# Design review: a nanobody against a four-helix bundle copper-binding protein

The target is a four-helix bundle copper-binding protein from Bacillales.

Target sequence: MGVLSGSPSNMDQCIEECLKCARACEECHTACLQEPDVQARITCIKHLNDCAEICFQSAALMARNSQSAKDFCNLCANMCEGCATECDKFQDEYCKECANICRTCANTCRQMAS

Starting nanobody, numbered sequentially rather than by an antibody scheme: EVQLVESGGGVVQPGGSLRLSCAASGFTFSRYELSWVRQAPGKGPEWVSSISDDGGFTLYADSVKGRFTISRDNSKNTLYLQMNSLRPEDTALYYCARDVFYTADGSIRGYRYHSSQGTLVTVSS

Modelled complex:
């Protein structure tokens, strides 16, 4: 919960999901680079990188009540959906967990941006 | 293998209540967001409600806000939907689902979610 907190709202939840997703994407990115089949993971790794960046930025814009927050969240949702789809290609537990976090983030962002 | 089994559907009069259950197996239940989806006769699937992995965050379609309550029991691997003040337009086959992408207007995105037979809810006098 942030420093301006009260009862949870869709925006507060979206901020928390974006921060959780950005962390998960950075961790998954790092783990994928260590795998013997890293050449098969290049597309996933690129998605993870982009997803982490948009999630960090979306959280920041929401926290400032930026007029641009909804547009960023719509883009963030699409990027998180794509990232989840890429992570689903791999059987590692960390890929499965990252995909699930990205799905929840995408859904939460779409609800907030509506 | 992911398995989701719904129960609790039935015939009820307008204004009545039903509680749906969904028993889950084949995955670590407590790590996943779960959703209820419904499909009315002649219509496409509609997202109804979702609940976060720990139950701390819930979302509802506008059509059911204030009438339906989603909940989960992670110790029993079970998802619930309490449906109150039921209306004829709530008549549908209800599914629990995992890995759903949904939009604010209740539309379902993507093609990679897990659900099974569903449970029928009929609201009629």
């Amino acid at each position: 919960m942030g420093v301006l907190s009260g009862s949870p709202s869709n925006m507060d939840q979206c901020i928390e999901e974006c921060l959780k997703c950005a962390r998960a994407c950075e961790e998954c990115h790092t783990a994928c680079l260590q795998e013997p089949d890293v050449q098969a993971r290049i597309t996933c790794i690129k998605h993870l990188n982009d997803c982490a960046e948009i999630c960090f930025q979306s959280a920041a814009l929401m926290a400032r009540n930026s007029q641009s927050a909804k547009d960023f969240c719509n883009l963030c949702a699409n990027m998180c959906e794509g990232c989840a789809t890429e992570c689903d290609k791999f059987q590692d537990e960390y890929c499965k967990e990252c995909a699930n976090i990205c799905r929840t983030c995408a859904n939460t962002c779409r609800q907030m941006a509506s | 293998e992911v398995q989701l089994v719904e129960s609790g559907g039935g015939v009820v009069q307008p204004g009545g209540s039903l509680r749906l259950s969904c028993a889950a197996s084949g995955f670590t239940f407590s790590r996943y967001e779960l959703s209820w989806v419904r499909q009315a006769p002649g219509k496409g699937p509609e997202w109804v409600s979702s609940i976060s992995d720990d139950g701390g965050f819930t979302l509802y379609a506008d059509s059911v806000k204030g009438r339906f309550t989603i909940s989960r029991d992670n110790s029993k691997n079970t998802l619930y939907l309490q449906m109150n003040s039921l209306r004829p337009e709530d008549t549908a086959l209800y599914y629990c689902a995992r890995d759903v992408f949904y939009t604010a207007d209740g539309s379902i995105r993507g093609y990679r979610y897990h659900s099974s037979q569903g449970t029928l809810v009929t609201v009629s006098s």

All structures here, and the binding outcomes drawn from them, are computed rather than measured.

## 1. p.Phe101Met

Binder Phe101, in CDR3, rests against target Glu81, Arg103 and Ala106. Predicted affinity after p.Phe101Met improves, and this variant becomes the current lead.

Methionine keeps the contacts with Glu81 and Arg103 but leaves Ala106. Among other shifts, binder Tyr32 reaches target Glu97, and a backbone hydrogen bond to target Asn100 passes from binder Arg31 to Glu33. A flexible side chain may let the neighbouring loop settle better than a rigid ring does.

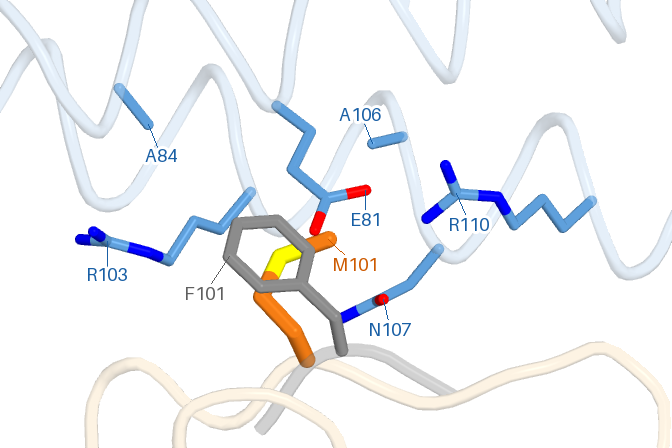
Close-up of p.Phe101Met, with the old side chain gray, the new one orange, and target residues including Glu81, Arg103 and Ala106 blue. Throughout, dashed lines are the polar contacts of just the one model drawn; only those that persist from model to model count as bonds in the text.

## 2. p.Arg31Asn

Binder Arg31, in CDR1, lies against target Glu97 and forms a salt bridge with it. The predicted effect of p.Arg31Asn, judged against the current lead, is a reduction in binding.

Asparagine still touches Glu97 and hydrogen-bonds to it, but a neutral amide probably cannot replace the charge pairing. Arginine stays.

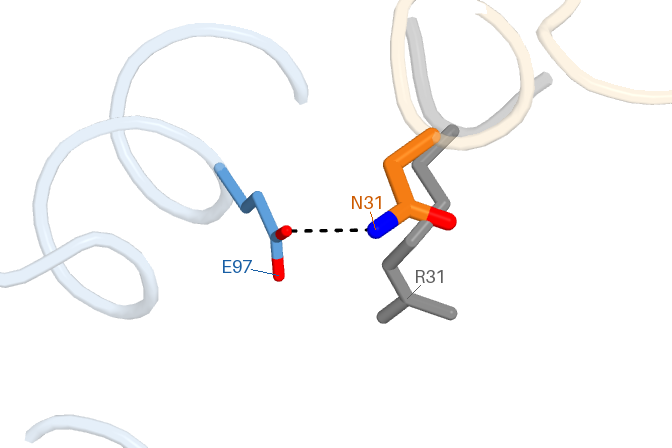
Close-up of p.Arg31Asn with target Glu97.

## 3. p.Tyr32Asn

Binder Tyr32, also in CDR1, contacts target Glu97 and Asn100. The p.Tyr32Asn variant is predicted to perform far worse than the current lead.

Asparagine hydrogen-bonds to Asn100 but misses Glu97, and binder Glu33 and Asp99 lose their own hydrogen bonds to Asn100. The ring seems to support these neighbouring interactions as well as covering the helix.

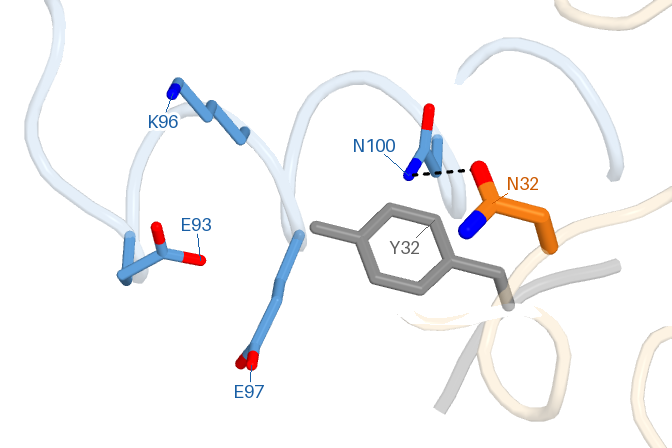
Close-up of p.Tyr32Asn with target Glu93, Lys96, Glu97 and Asn100.

## 4. p.Glu33Met, p.Asp53Ser and p.Met101Phe

Binder Glu33 in CDR1 hydrogen-bonds to target Asn100 and Thr104, binder Asp53 in CDR2 pairs with target Lys20, and binder Met101 touches target Glu81 and Arg103. With p.Glu33Met, p.Asp53Ser and p.Met101Phe together, the nanobody is expected to bind far less tightly than the current lead.

No reliable binding pose emerges. Removing polar contacts on separate helices is a plausible cause, but this trial cannot apportion the loss.

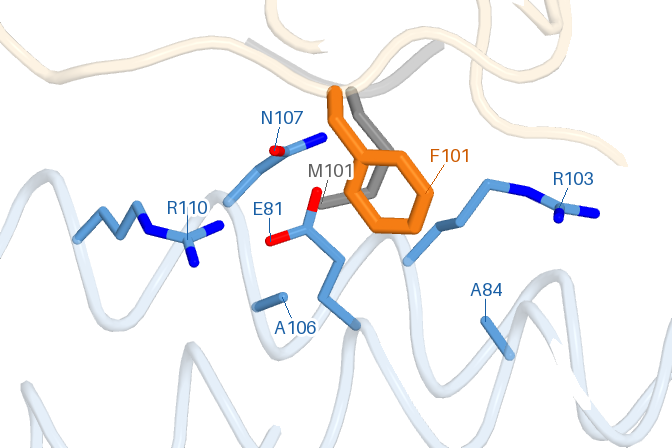
Close-up of p.Met101Phe with target residues including Glu81, Arg103 and Ala106.

## 5. p.Tyr102Leu

Binder Tyr102, in CDR3, sits against target Asn107 and makes a backbone hydrogen bond to it. Computed affinity after p.Tyr102Leu falls far below that of the current lead.

Leucine keeps both interactions and adds a backbone hydrogen bond to target Arg110, so the contacts do not explain the drop. A flat ring may simply fit this surface better.

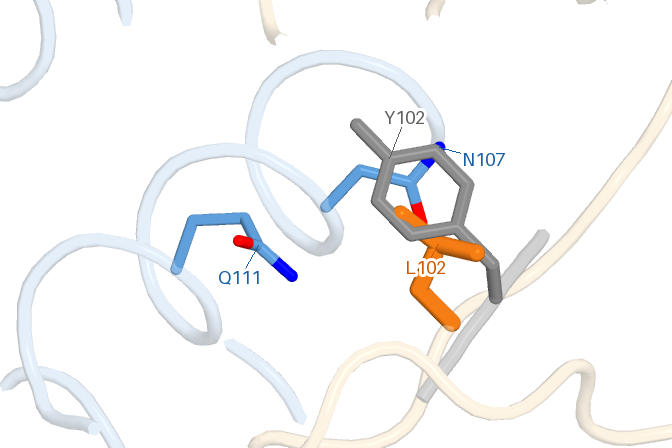
Close-up of p.Tyr102Leu with target Asn107 and Gln111.

## 6. p.Tyr32Leu

The ring of binder Tyr32 spans target Glu97 and Asn100. The modelled effect of p.Tyr32Leu is a large reduction in binding relative to the current lead.

Leucine reaches only Asn100, and the hydrogen bonds from binder Glu33 and Asp99 to that residue vanish again. Hydrophobicity alone appears insufficient without tyrosine's length and shape.

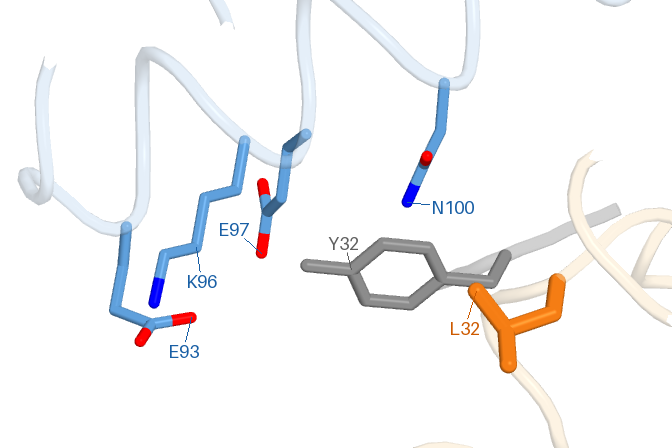
Close-up of p.Tyr32Leu with target Glu93, Lys96, Glu97 and Asn100.

## 7. p.Arg31Tyr

Binder Arg31 supplies the salt bridge to target Glu97. In the prediction, the p.Arg31Tyr variant performs far worse than the current lead.

The nanobody cannot be placed with confidence. Tyrosine, like asparagine, removes the charge, and its bulk may be an added burden beside this acidic patch.

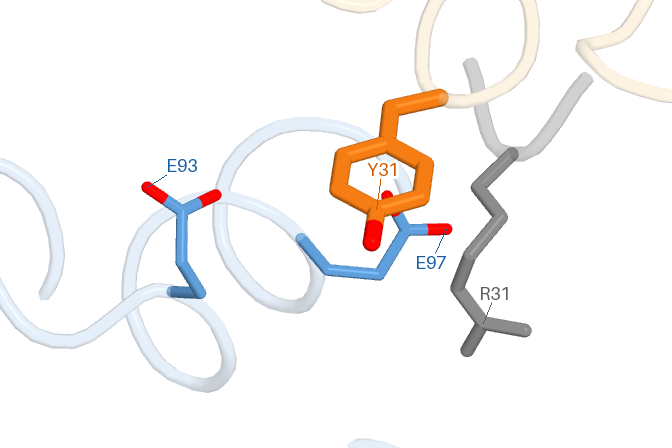
Close-up of p.Arg31Tyr with target Glu93 and Glu97.

## 8. p.Arg98Ser

Binder Arg98, at the base of CDR3, only grazes target Asn100. The p.Arg98Ser variant is predicted to bind far less tightly than the current lead.

Serine makes no lasting target contact, binder Asp99 settles against Asn100, and binder Leu59 leaves target Gln13. These small shifts hardly account for the result, so the arginine may act by supporting the loop's shape.

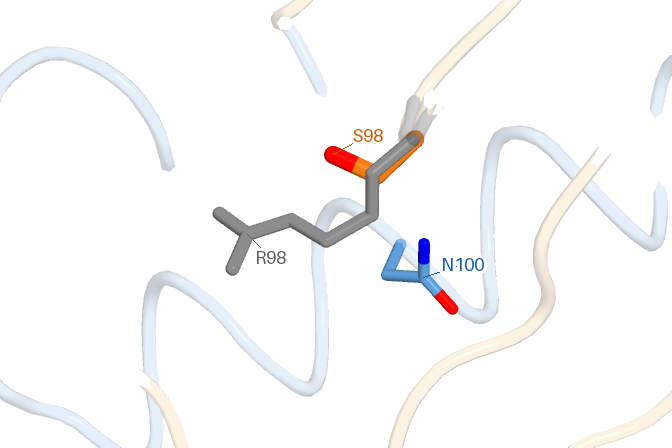
Close-up of p.Arg98Ser with target Asn100.

## 9. p.Tyr32Arg

Binder Tyr32 offers an uncharged aromatic surface to target Glu97 and Asn100. Predicted affinity after p.Tyr32Arg is reduced, so the current lead stands.

Arginine keeps the Asn100 contact, loses Glu97 and brings a positive charge near target Arg103. Binder Glu33 gains a hydrogen bond to target Asn107 but loses its backbone bond to Asn100. Repulsion and the missing ring probably both contribute.

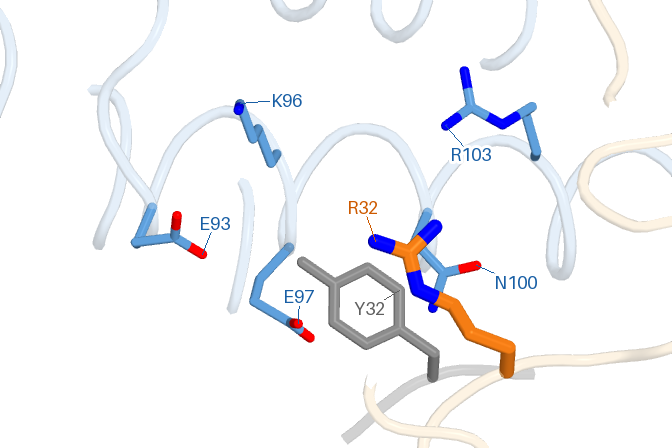
Close-up of p.Tyr32Arg with target residues including Glu97, Asn100 and Arg103.

## 10. p.Glu33Ser

Binder Glu33 makes a backbone hydrogen bond to target Asn100, and both touches and hydrogen-bonds to target Thr104. The computed effect of p.Glu33Ser on binding is an improvement, and the mutation joins the current lead.

Serine preserves all these interactions, while binder Thr58 gains a backbone hydrogen bond to target Gln13. A small hydroxyl likely satisfies Thr104 without the cost of fitting a long, charged side chain into the interface.

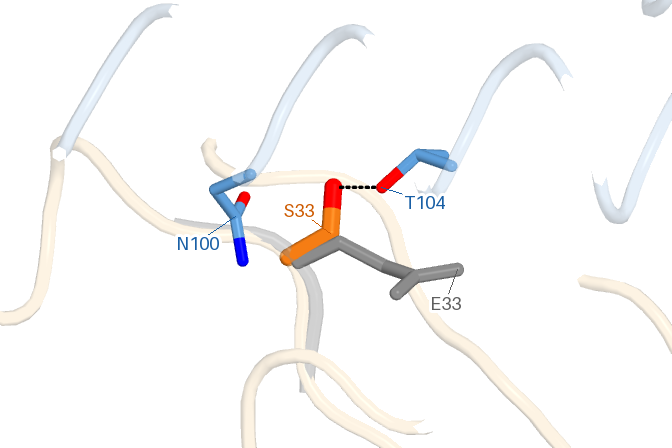
Close-up of p.Glu33Ser with target Asn100 and Thr104.

## 11. p.Arg31Ser, p.Thr58Lys and p.Arg109Ser

Binder Arg31 pairs with target Glu97, and binder Thr58, at the end of CDR2, bonds to target Gln13. In CDR3, Arg109 pairs with target Glu81 while lying against the like-charged target Arg110. The variant combining p.Arg31Ser, p.Thr58Lys and p.Arg109Ser is modelled to perform worse than the current lead.

Ser31 hydrogen-bonds to Glu97, Lys58 scarcely reaches Gln13, and Ser109 has no stable partner. The lost salt bridges may outweigh a new hydrogen bond from binder Tyr32 to target Glu93, although no mutation is isolated here.

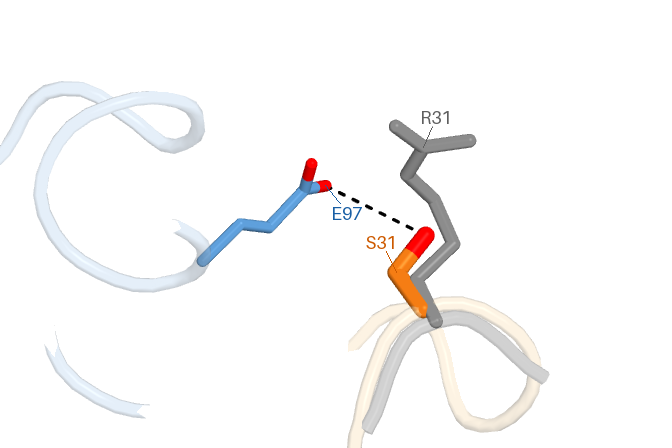
Close-up of p.Arg31Ser with target Glu97.

## 12. p.Ala104Gly

Binder Ala104, in CDR3, makes a backbone hydrogen bond to target Gln111. The p.Ala104Gly variant is expected to bind about as tightly as the current lead and is not adopted in this trial.

Glycine keeps the bond, suggesting that the methyl group matters little. The salt bridge from binder Arg112 to target Asp88 disappears at no evident cost.

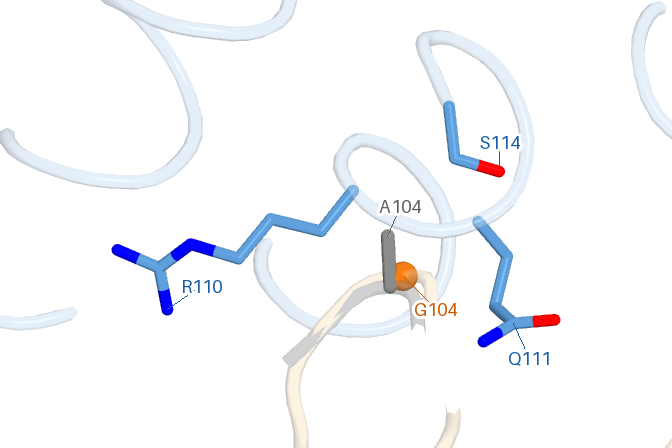
Close-up of p.Ala104Gly with target Arg110, Gln111 and Ser114.

## 13. p.Ala104Gly, p.Gly110Asn and p.Tyr111Ser

Binder Ala104 bonds to target Gln111, whereas Gly110 and Tyr111, later in CDR3, have no consistent target contact. Predicted affinity after p.Ala104Gly, p.Gly110Asn and p.Tyr111Ser improves, and all three enter the current lead.

Gly104 keeps the backbone bond, Asn110 brushes target Arg103, and Ser111 remains unengaged. Binder Met101 loses contact with target Asn107, and binder Arg112 loses its bridge to target Asp88. The contacts do not explain the gain. Since p.Ala104Gly alone is neutral, the other mutations or the combination may favor a better loop conformation.

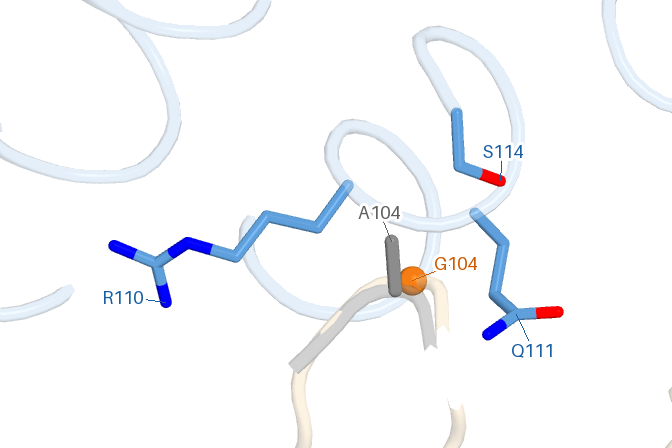
Close-up of p.Ala104Gly with target Arg110, Gln111 and Ser114.

## 14. p.Met101Phe

Binder Met101 lies across target Glu81 and Arg103. The predicted effect of the reversion p.Met101Phe, judged against the current lead, is a large reduction in binding.

The ring regains target Ala106, and binder Arg31 recovers its backbone bond to target Asn100. Binder Asp99 trades its hydrogen bond to Asn100 for a salt bridge with Arg103, while binder Tyr32 leaves target Lys96 and Glu97. As trial 1 suggests, phenylalanine seems to gain local contact at the expense of CDR1 packing.

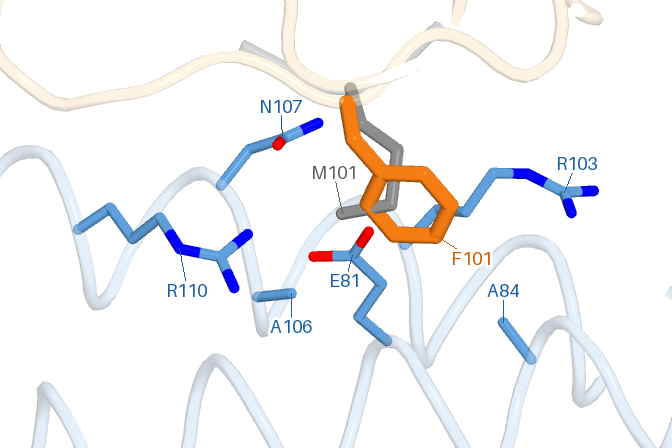
Close-up of p.Met101Phe with target residues including Glu81, Arg103 and Ala106.

## 15. p.Asp99Ala

Binder Asp99, early in CDR3, hydrogen-bonds to target Asn100. The p.Asp99Ala variant is computed to perform far worse than the current lead.

There is no dependable pose to inspect. Alanine's side chain cannot hydrogen-bond, so the mutation probably removes a polar anchor, and it may also unsettle the loop.

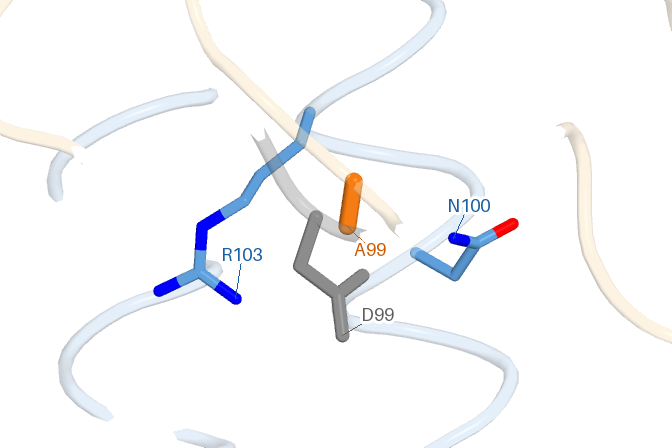
Close-up of p.Asp99Ala, laid onto the earlier design's pose, with target Asn100 and Arg103.

## 16. p.Ser33Gln

Binder Ser33 now hydrogen-bonds to target Asn100 and Thr104, with an additional backbone bond to Asn100. The p.Ser33Gln variant is predicted to bind less tightly than the current lead.

Glutamine still touches Thr104 but bonds to target Asn107 instead. Some contacts form elsewhere, yet binder Tyr32 leaves target Lys96 and Glu97, and binder Asp99 loses its bond to Asn100. The longer side chain appears to overshoot serine's partners.

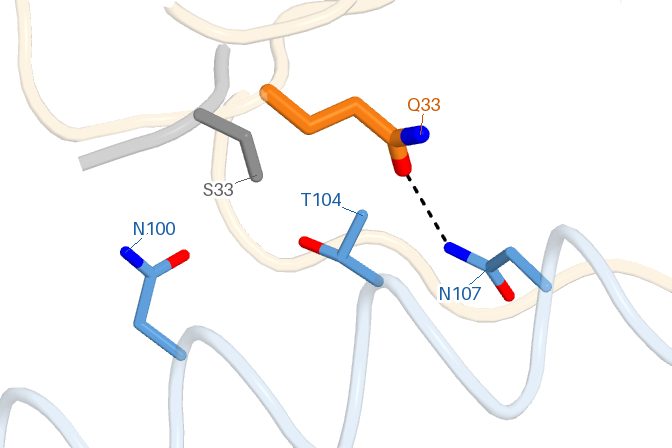
Close-up of p.Ser33Gln with target Asn100, Thr104 and Asn107.

## 17. p.Ser33Ile

Binder Ser33 occupies a polar site formed by target Asn100 and Thr104. Modelled affinity after p.Ser33Ile drops far below that of the current lead.

The prediction yields no trustworthy pose. Isoleucine adds nonpolar bulk and removes the hydroxyl, which would likely leave those target groups without a side-chain partner.

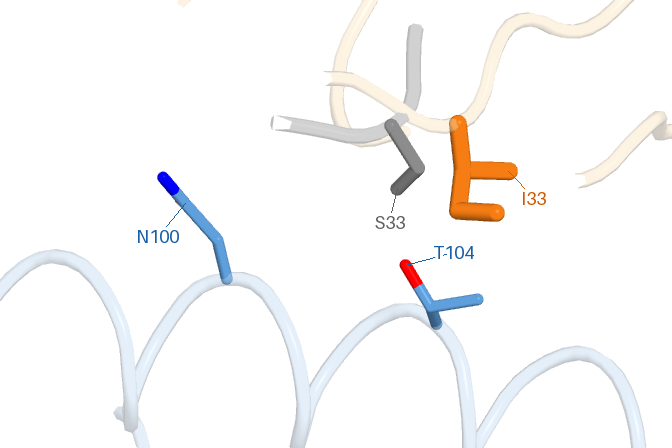
Close-up of p.Ser33Ile with target Asn100 and Thr104.

## 18. p.Gly106Gln

Binder Gly106, in CDR3, makes only glancing contact with target Gln111. The expected effect of p.Gly106Gln is a large reduction in binding compared with the current lead.

Glutamine's own contact is equally faint, but Gln111 loses its packing against binder framework residue Trp47 and its backbone hydrogen bonds with binder Thr103 and Gly104. Glycine probably permits a turn or close approach that these interactions need.

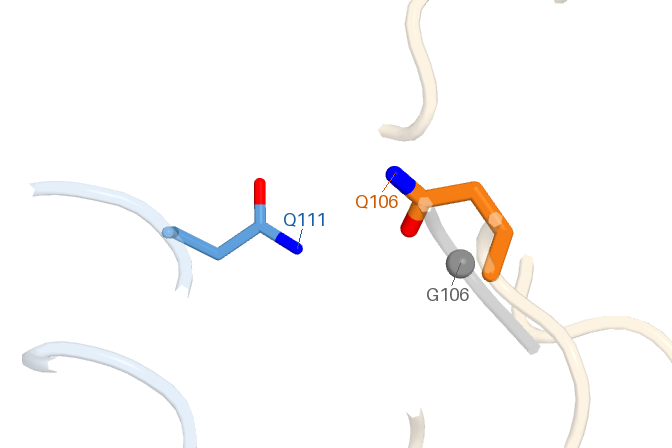
Close-up of p.Gly106Gln with target Gln111.

## 19. p.Ser33Thr

The hydroxyl of binder Ser33 engages target Asn100 and Thr104. The p.Ser33Thr variant is predicted to perform on par with the current lead, which keeps serine.

Threonine retains the Thr104 interactions and the backbone bond to Asn100, losing only the side-chain bond to Asn100. Set beside isoleucine, this suggests that branching is tolerated if the residue stays small and keeps a hydroxyl.

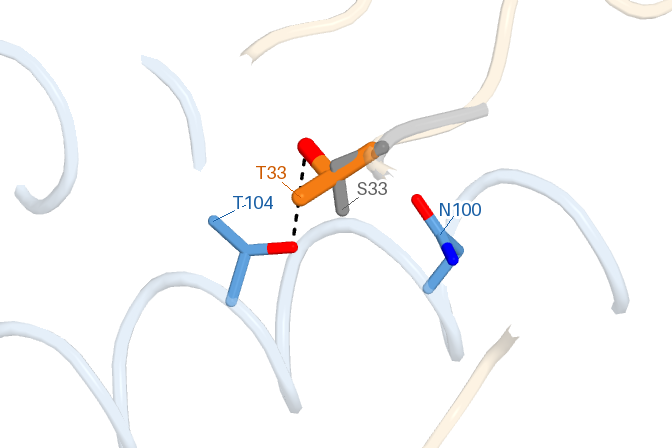
Close-up of p.Ser33Thr with target Asn100 and Thr104.

## The final design

The best design comes from trial 13 and carries p.Glu33Ser, p.Phe101Met, p.Ala104Gly, p.Gly110Asn and p.Tyr111Ser. Its interface is modelled with confidence, and its predicted binding is far better than that of the starting nanobody.

Final sequence: EVQLVESGGGVVQPGGSLRLSCAASGFTFSRYSLSWVRQAPGKGPEWVSSISDDGGFTLYADSVKGRFTISRDNSKNTLYLQMNSLRPEDTALYYCARDVMYTGDGSIRNSRYHSSQGTLVTVSS

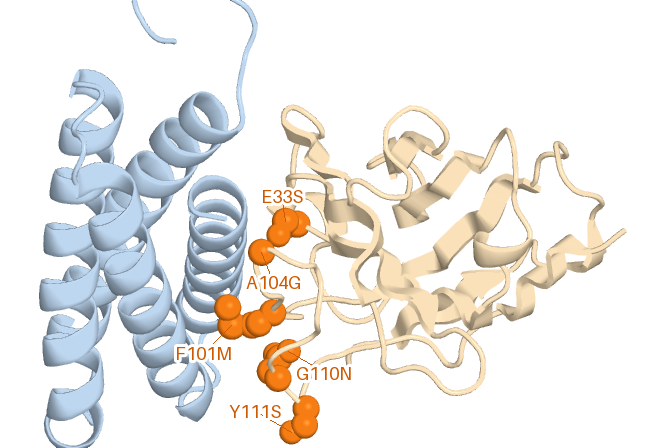
The whole final complex, with the target pale blue, the binder pale orange and the side chains that differ from the start as orange spheres.

## What this target wants from a binder

The predictions favor a binder that follows the target helix from Lys96 to Gln111. In CDR1, they favor a positive arginine at 31 for target Glu97, tyrosine at 32 across target Lys96, Glu97 and Asn100, and a small hydroxyl residue, serine or threonine, at 33 for target Thr104.

In CDR3, they favor aspartate at 99 for target Asn100, flexible methionine at 101 against target Glu81 and Arg103, and tyrosine at 102 against target Asn107 and Gln111. Binder Arg98 and Gly106 matter despite minimal contact, probably by shaping the loop for its backbone hydrogen bonds. The salt bridges from binder Asp53 to target Lys20 and from binder Arg109 to target Glu81 look worth keeping, although neither is tested alone.

On the binder, the predictions disfavor losing the charge at 31, replacing the rings at 32 or 102, long or nonpolar side chains at 33, phenylalanine at 101 and added bulk at 106. An extra local contact is a poor guide here: variants that gain one while disturbing binder Tyr32 and the hydrogen bonds around target Asn100 are predicted to bind more weakly.